Reshaping a nanobody against a bacterial GTP pyrophosphokinase

A lysine sits in a loop of this bacterial GTP pyrophosphokinase, offering a binder both a positive charge and a greasy stalk. Our binder is a nanobody. All structures and outcomes here are model predictions, plausible but untested.

Target: MLEQAITIAVNAHQGQKDKNGMPYILHPLRIMFQGKNLDEKIVGVLHDTLEDTNITAEYLRSNGFPEHIIEAIIIVSRLETETYEEFILKTKQNTLAKQIKIYDLTDNLDVKRLTFVSTTDAERMNKYLKALQVLQTD

Starting nanobody: QVQLVESGGGLVRTGGSLRLSCAASGSTLSDYDFKWYRQAPGLQREWIATIDSDRETFYASSVEGRFTGSRENEETVYLYLNNLEPEDTAVYYCEVDRGLGDPAYWGQGTQVTVSS

Backbone model:
Amino acid sequence: MLEQAITIAVNAHQGQKDKNGMPYILHPLRIMFQGKNLDEKIVGVLHDTLEDTNITAEYLRSNGFPEHIIEAIIIVSRLETETYEEFILKTKQNTLAKQIKIYDLTDNLDVKRLTFVSTTDAERMNKYLKALQVLQTD
Amino acid sequence: QVQLVESGGGLVRTGGSLRLSCAASGSTLSDYDFKWYRQAPGLQREWIATIDSDRETFYASSVEGRFTGSRENEETVYLYLNNLEPEDTAVYYCEVDRGLGDPAYWGQGTQVTVSS
């Protein structure tokens, strides 16, 4: 199942790049490697597929992923109708999605991969730090 | 899907000026930052300017005072290259992003050549 998840993610993110010009798939792979069990690794590598690709929950279901995996991937995918704060609170309510979002925010805060921090980069980092505080409190 | 097209490159004499443009299509970019990079043959790509989503501008020390960026709208930025020197010869690239957690978009580049 994990190999299938990696294959789907690699194909779905094909051609996408990060802000350093590297293949975007490296971000989902870093999240996967932070996972402590198979569920976290699978959700980690797939966490951006609904948001950033044309992969659907129905496609994942047809490929045999269990509903608790698909539910976590749906939860970590922000809806256009959600404020960022609503999205983070939604994510907090699911143990698997919450942990994946913590890994995701941690990766997005890795400032050594930035060449320069603009004002909007700093605002984005503060938004992420606030989200981590919410996710890491009971 | 966002597509970026740079234009305005060309051949210019030392001391001359050019205006580069970067036009984006395919999505709303109101929360994206535009960045300019350049790459000379055999060298690493160099960050040279940022025009952020709040229209604030930032420059590398190598070009500060000579280059000016502006953002016409959510989809278009300019880079004014003044007092060009042969060392400014490079392919100039436009990039847009909104941080490390989303895909970024890169243009194909526009050549700037500065002759003595």
């Amino acid at each position: 199942m994990l190999e299938q998840a990696i294959t789907i993610a690699v194909n779905a993110h094909q051609g996408q790049k990060d802000k350093n010009g590297m293949p975007y798939i490296l971000h989902p792979l870093r999240i996967m490697f932070q996972g402590k069990n198979l569920d976290e690794k699978i959700v980690g590598v797939l966490h951006d597929t609904l948001e950033d690709t044309n992969i659907t929950a129905e496609y994942l279901r047809s490929n045999g992923f269990p509903e608790h995996i698909i539910e976590a991937i749906i939860i970590v995918s922000r809806l256009e109708t959600e404020t960022y704060e609503e999205f983070i609170l939604k994510t907090k309510q699911n143990t698997l999605a919450k942990q994946i979002k913590i890994y995701d925010l941690t990766d997005n805060l890795d400032v050594k991969r930035l060449t320069f921090v603009s004002t909007t980069d700093a605002e984005r980092m503060n938004k992420y730090l606030k989200a981590l505080q919410v996710l890491q409190t009971d | 899907q966002v597509q970026l097209v740079e234009s305005g490159g060309g051949l210019v004499r030392t001391g001359g000026s050019l205006r580069l443009s970067c036009a984006a299509s395919g999505s709303t970019l109101s929360d994206y930052d535009f960045k300019w990079y350049r790459q000379a043959p055999g060298l690493q790509r160099e960050w040279i300017a940022t025009i952020d989503s709040d229209r604030e501008t930032f420059y590398a020390s190598s070009v500060e005072g000579r280059f000016t960026g502006s953002r016409e709208n959510e989809e278009t930025v300019y880079l004014y290259l003044n007092n060009l020197e042969p060392e400014d010869t490079a392919v100039y690239y436009c990039e847009v992003d909104r941080g490390l957690g989303d895909p970024a978009y890169w243009g194909q580049g526009t050549q700037v050549t500065v002759s003595s």

Numbering runs sequentially along each chain, without an antibody scheme. The lysine is target K19, which meets the binder's CDR3 loop. Each round makes substitutions in the reference, the best design so far.

Round 1. Problem: In CDR2, binder E56 hydrogen-bonds to target T119; in CDR3, L100 rests against target K19, N108, R113 and L114. Is predicted binding diminished in the E56K/L100W variant? Solution: No, it is enhanced, and this becomes the reference. K56 simply leans on T119, while W100 adds target D18 and N20 to leucine's partners. Broader coverage may help, though either substitution could be responsible.

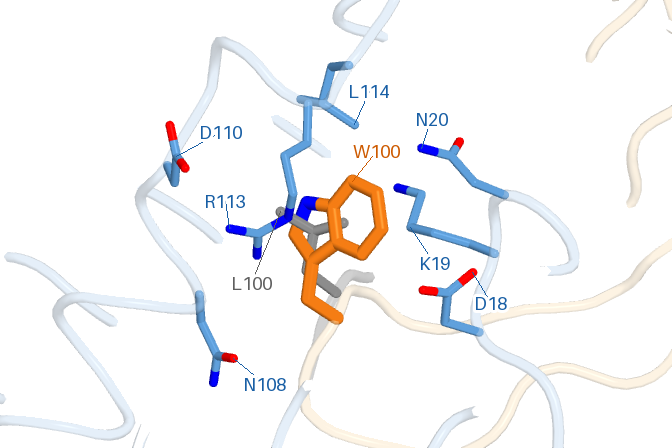
L100W beside target K19, N20 and R113, with the old side chain gray, the new one orange and target residues blue. Here and below, any dashes link polar atoms that lie close in one sampled model; the text counts only contacts that most of the models share.

Round 2. Problem: Binder D33 (CDR1) hydrogen-bonds to target T120, F58 (CDR2) lies on target F116, S118 and T119, D97 salt-bridges target K19, and R98 makes a backbone hydrogen bond to target R124. Would you expect D33S/F58I/D97Q/R98Y to loosen the hold? Solution: Yes, greatly; the model cannot place the binder reliably. Neutralizing the partner of K19 is one possible cause.

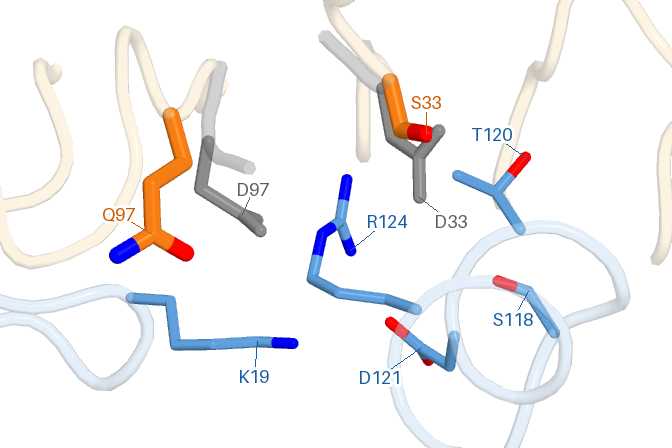
D33S and D97Q, overlaid on the reference pose, near target K19 and T120.

Round 3. Problem: Binder F58 and W100 cover their patches, while CDR3's G101 and D102 make backbone hydrogen bonds to target Y24. How does F58K/W100Y/G101N/D102S look for predicted binding? Solution: Poor; it deteriorates. The binder shifts, K58 pairs with target E123, N101 hydrogen-bonds to target H27, R30, D107 and N108, and S102 only grazes the surface. Y100 leaves the K19 loop, and the new polar bonds may not repay the lost packing.

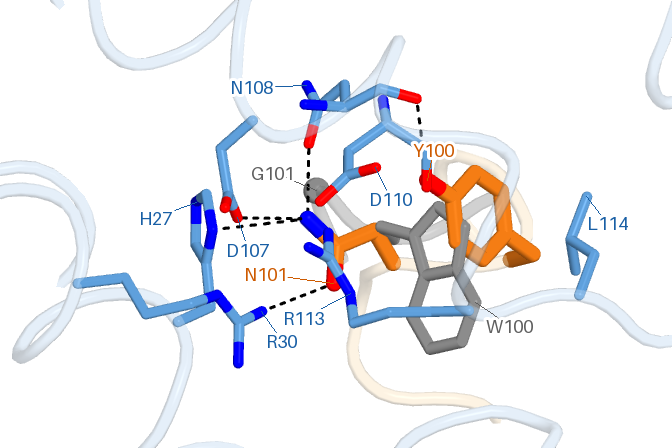
W100Y and G101N near target H27, N108 and L114.

Round 4. Problem: Binder D52 (CDR2) touches target T120. In CDR3, R98 bonds to target R124, G99 skims target K19 and R124, and P103 sits against target Q16, Y24 and D52. In the model, does D52P/R98W/G99Q/P103I tighten or loosen the complex? Solution: It loosens it. The pose moves, W98 bonds through backbone to K19 instead, and Q99 reaches target E123. P52 and I103 keep their predecessors' partners. These contacts reveal no clear culprit.

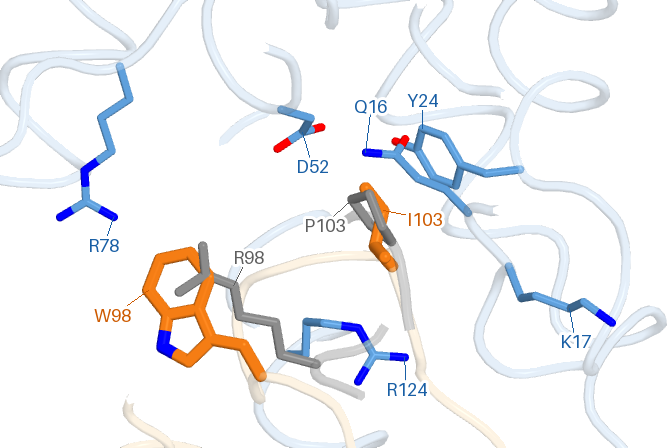
P103I and R98W with target Y24, D52 and R124.

Round 5. Problem: In CDR2, binder S53 brushes target T120 and D54 lies near the like-charged target E123. Binder W100 covers the K19 loop, and P103 meets target Y24. Is predicted binding diminished with S53F/D54L/W100I/P103I? Solution: No, it is enhanced, giving a new reference. F53 spreads across target T120, E123 and R124, L54 rests on E123, I100 gains a backbone hydrogen bond to target R113, and I103 keeps proline's neighbors. The binder resettles, with its D31 salt-bridging target R78. Covering the helix while removing a repulsion plausibly helps, but no substitution is tested alone.

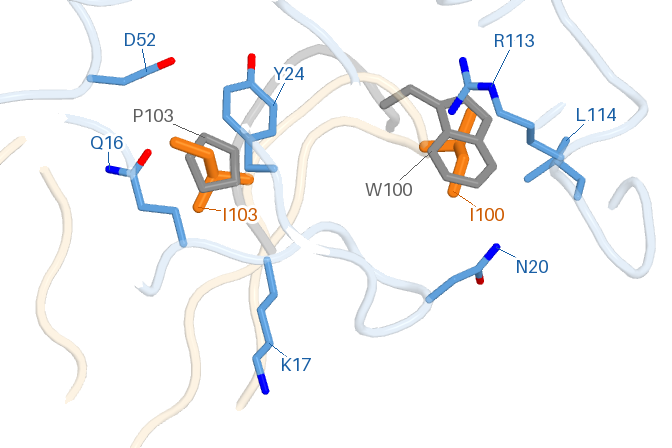
W100I and P103I among target N20, Y24 and R113.

Round 6. Problem: Binder D33 now salt-bridges target R124, which F53 also covers. Would you expect D33F/F53L to loosen the hold? Solution: Yes, severely, and no trustworthy arrangement emerges. R124 may miss both its charge partner and the ring.

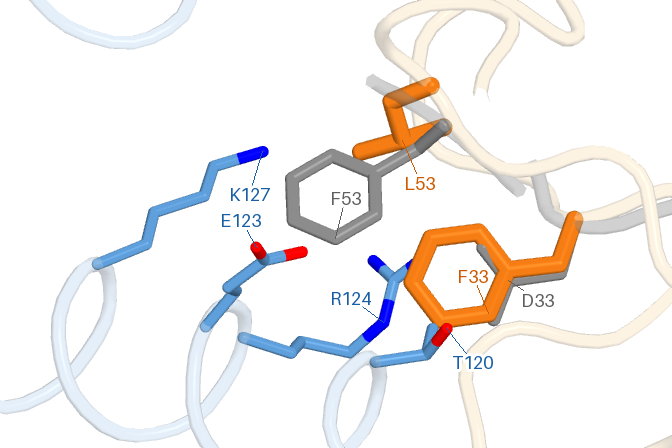
F53L and D33F, overlaid on the reference pose, beside target E123 and R124.

Round 7. Problem: In CDR1, binder D31 salt-bridges target R78 and K127; G101 lightly contacts target Y24, H27 and N108. How does D31E/G101E look in the model? Solution: Very poor; binding deteriorates sharply and the docking is uncertain. Position 31 keeps its charge, so its extra length, or the loss of glycine's compactness at 101, may be responsible.

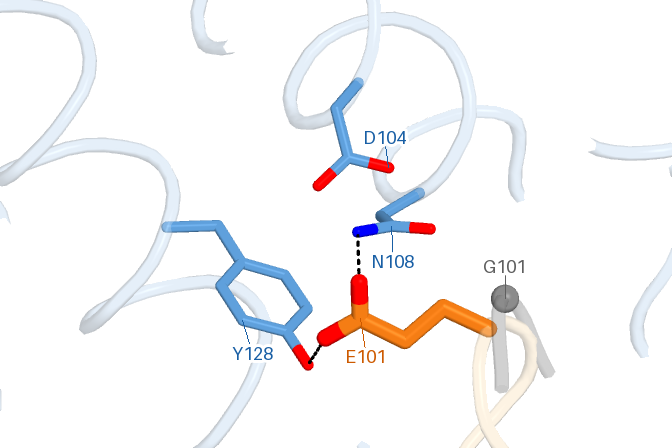
G101E near target D104, N108 and Y128.

Round 8. Problem: Binder R98 now salt-bridges target E51, and I103 nestles against target Q16, Y24 and D52. Does R98N/I103W tighten or loosen the modelled complex? Solution: It loosens it greatly, leaving no dependable pose. Asparagine cannot supply the charge, and tryptophan may be too bulky.

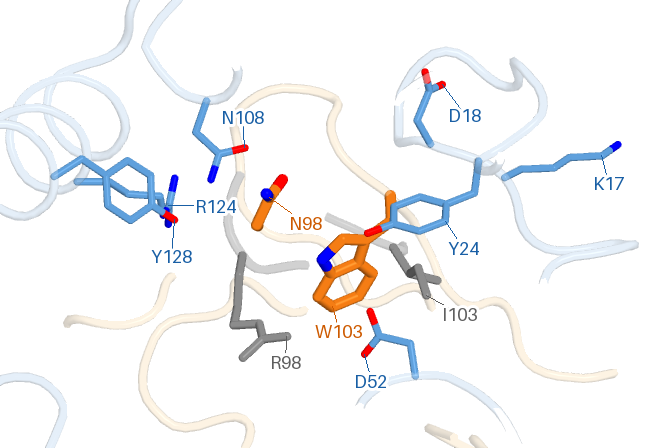
I103W and R98N with target Y24, D52 and Y128.

Round 9. Problem: Binder F58 rests on target T119; R98 pairs with target E51 and makes a backbone hydrogen bond to target Y128. Is predicted binding diminished by F58L/R98D? Solution: Yes, heavily. L58 scarcely reaches target T120, and D98 keeps the backbone bond but loses the salt bridge. An acid probably suits this acidic neighborhood badly.

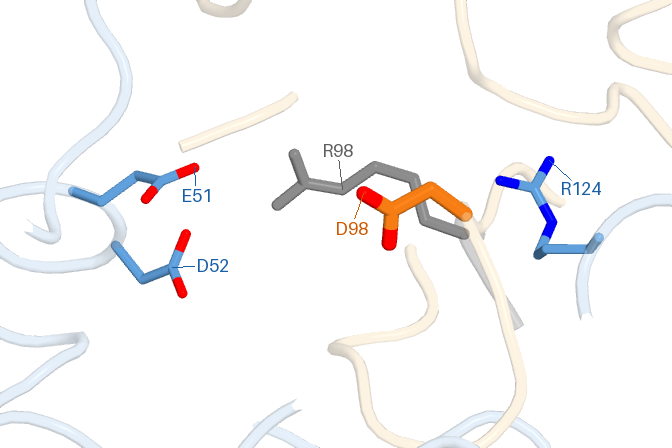
R98D near target E51, D52 and R124.

Round 10. Problem: Binder D52 hydrogen-bonds to target T120, and binder D102 sits near the like-charged target D52. Would you expect D52L/D102E to loosen the hold? Solution: Yes, by a wide margin. L52 touches T120 without the hydrogen bond, E102 retains the repulsion, and binder D31 loses its bridge to target K127. The missing polar links likely matter.

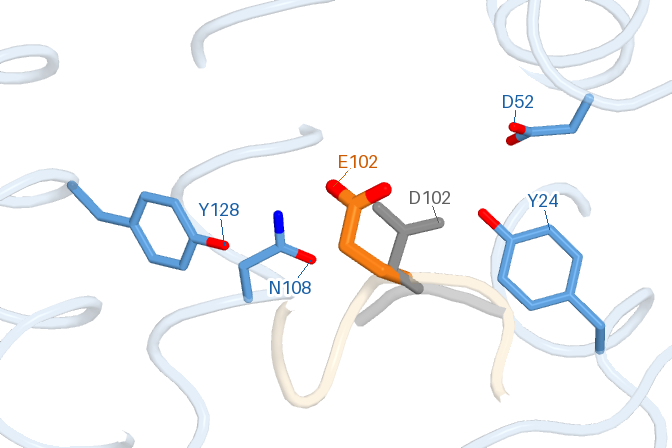
D102E with target Y24, D52 and N108.

Round 11. Problem: In CDR1, binder G26 and Y32 just graze target E80 and R124, respectively; F53 and L54 lie on target E123. How does G26F/Y32E/F53L/L54I look for predicted binding? Solution: Very poor, with no convincing placement. F53L again accompanies a steep drop, suggesting, without proving, that the ring matters.

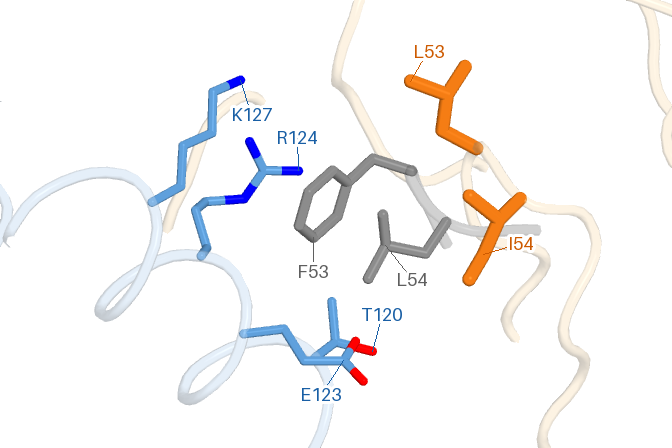
F53L and L54I, overlaid on the reference pose, against target T120, E123 and R124.

Round 12. Problem: Binder D31 bridges target R78 and K127, G101 and I103 adjoin target Y24, and A104 hydrogen-bonds backbone to backbone with target K17. Does D31T/G101R/I103F/A104P tighten or loosen the modelled complex? Solution: It loosens it drastically, and the geometry is unresolved. Threonine lacks the charge, proline cannot donate a backbone hydrogen bond, and the larger residues may crowd CDR3.

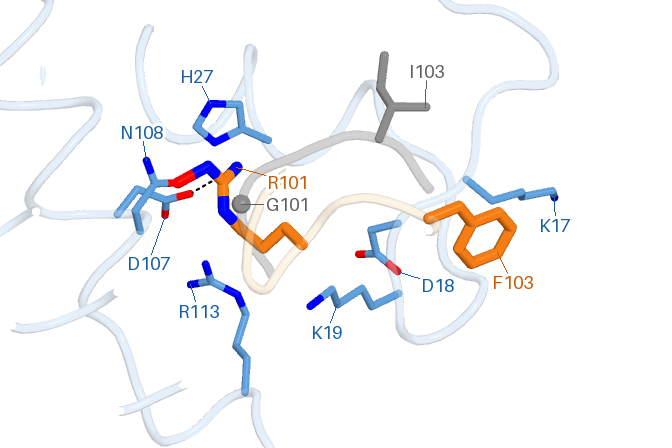
G101R and I103F near target K17, H27 and N108.

Round 13. Problem: Binder F53 covers target R124, while CDR3's D97 touches target K19, R98 pairs with target E51, and Y105 skirts target D52. Is predicted binding diminished with F53Y/D97R/R98Q/Y105F? Solution: Yes, greatly, and the model settles on no credible pose. A positive charge beside K19 and the removal of E51's partner are both suspects.

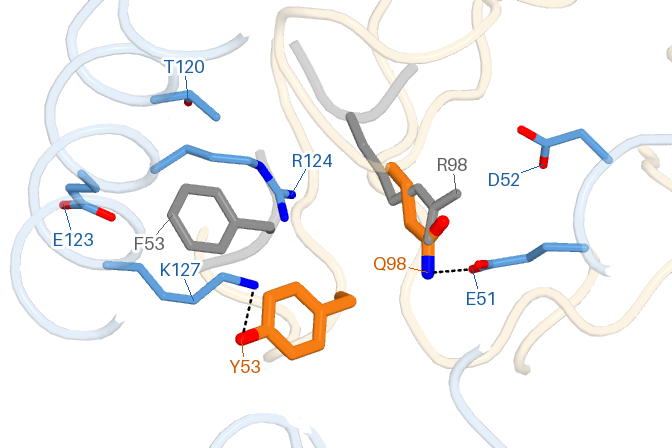
F53Y and R98Q with target E51, E123 and R124.

Round 14. Problem: Binder G26 borders target E80, F53 lies along the helix, I100 contacts target K19, N20, R113 and L114, and D102 faces target D52. Would you expect G26Y/F53Y/I100R/D102S to loosen the hold? Solution: Yes, markedly. Y53 hydrogen-bonds to the helix backbone, Y26 and S102 make little contact, and R100 keeps only L114. Arginine probably fits poorly between positive K19 and R113.

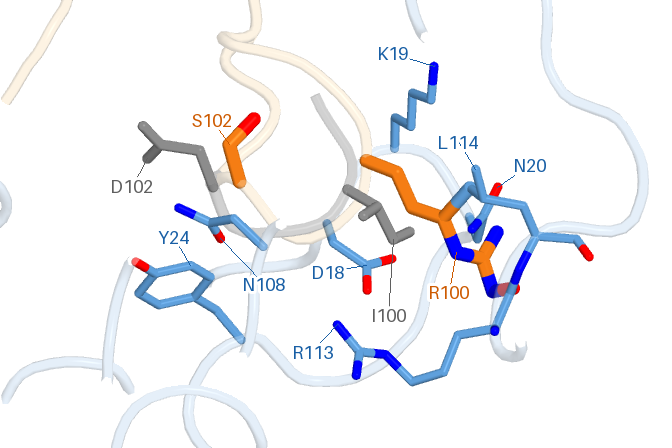
I100R and D102S near target K19, Y24, R113 and L114.

Round 15. Problem: In CDR1, binder T28 brushes target E80, and D31 bridges target R78 and K127. How does T28H/D31N look for predicted binding? Solution: Poor; it deteriorates. H28 gains contact with target R78, L79 and E80, but N31 offers hydrogen bonds without salt bridges, and binder I100 slips off target K19 and N20. Those losses seem to outweigh the gain.

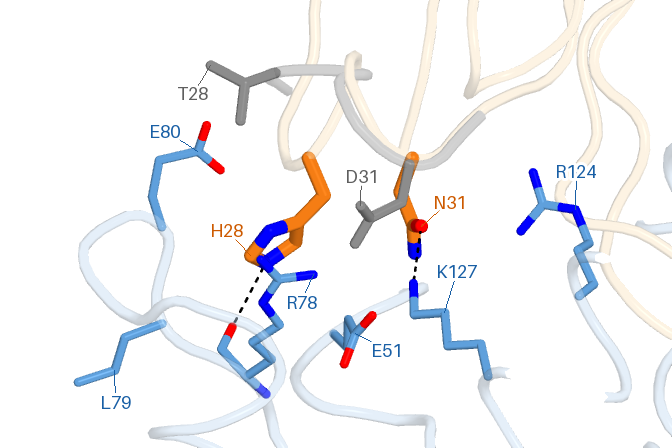
T28H and D31N beside target R78, E80 and K127.

The best design comes from round 5 and differs from the start by S53F/D54L/E56K/L100I/P103I. Its predicted binding is far better, with moderate confidence in the interface.

Final nanobody: QVQLVESGGGLVRTGGSLRLSCAASGSTLSDYDFKWYRQAPGLQREWIATIDFLRKTFYASSVEGRFTGSRENEETVYLYLNNLEPEDTAVYYCEVDRGIGDIAYWGQGTQVTVSS

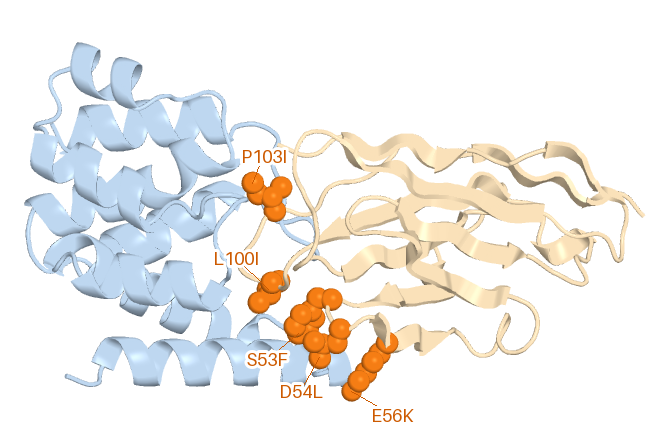
The final complex, target pale blue and binder pale orange, with side chains that differ from the start as orange spheres.

What does this target want? Because substitutions always come in groups, each preference is an inference. The predictions favor phenylalanine at binder position 53 and leucine at 54 over the helix carrying target E123 and R124, with binder K56 salt-bridging E123. In CDR3, they favor a hydrophobic residue at 100 against target K19 and R113, glycine at 101, a medium-sized nonpolar residue at 103 against target Y24, and a backbone hydrogen bond from 104.

They also favor keeping the polar anchors: binder D31 for target R78 and K127, binder D33 for target R124, binder D52 for target T120, and binder R98 for target E51. They argue against removing those charges, placing arginine beside target K19, adding bulk at binder position 101 or an aromatic ring at 103, and accepting new hydrogen bonds at the cost of existing packing or salt bridges.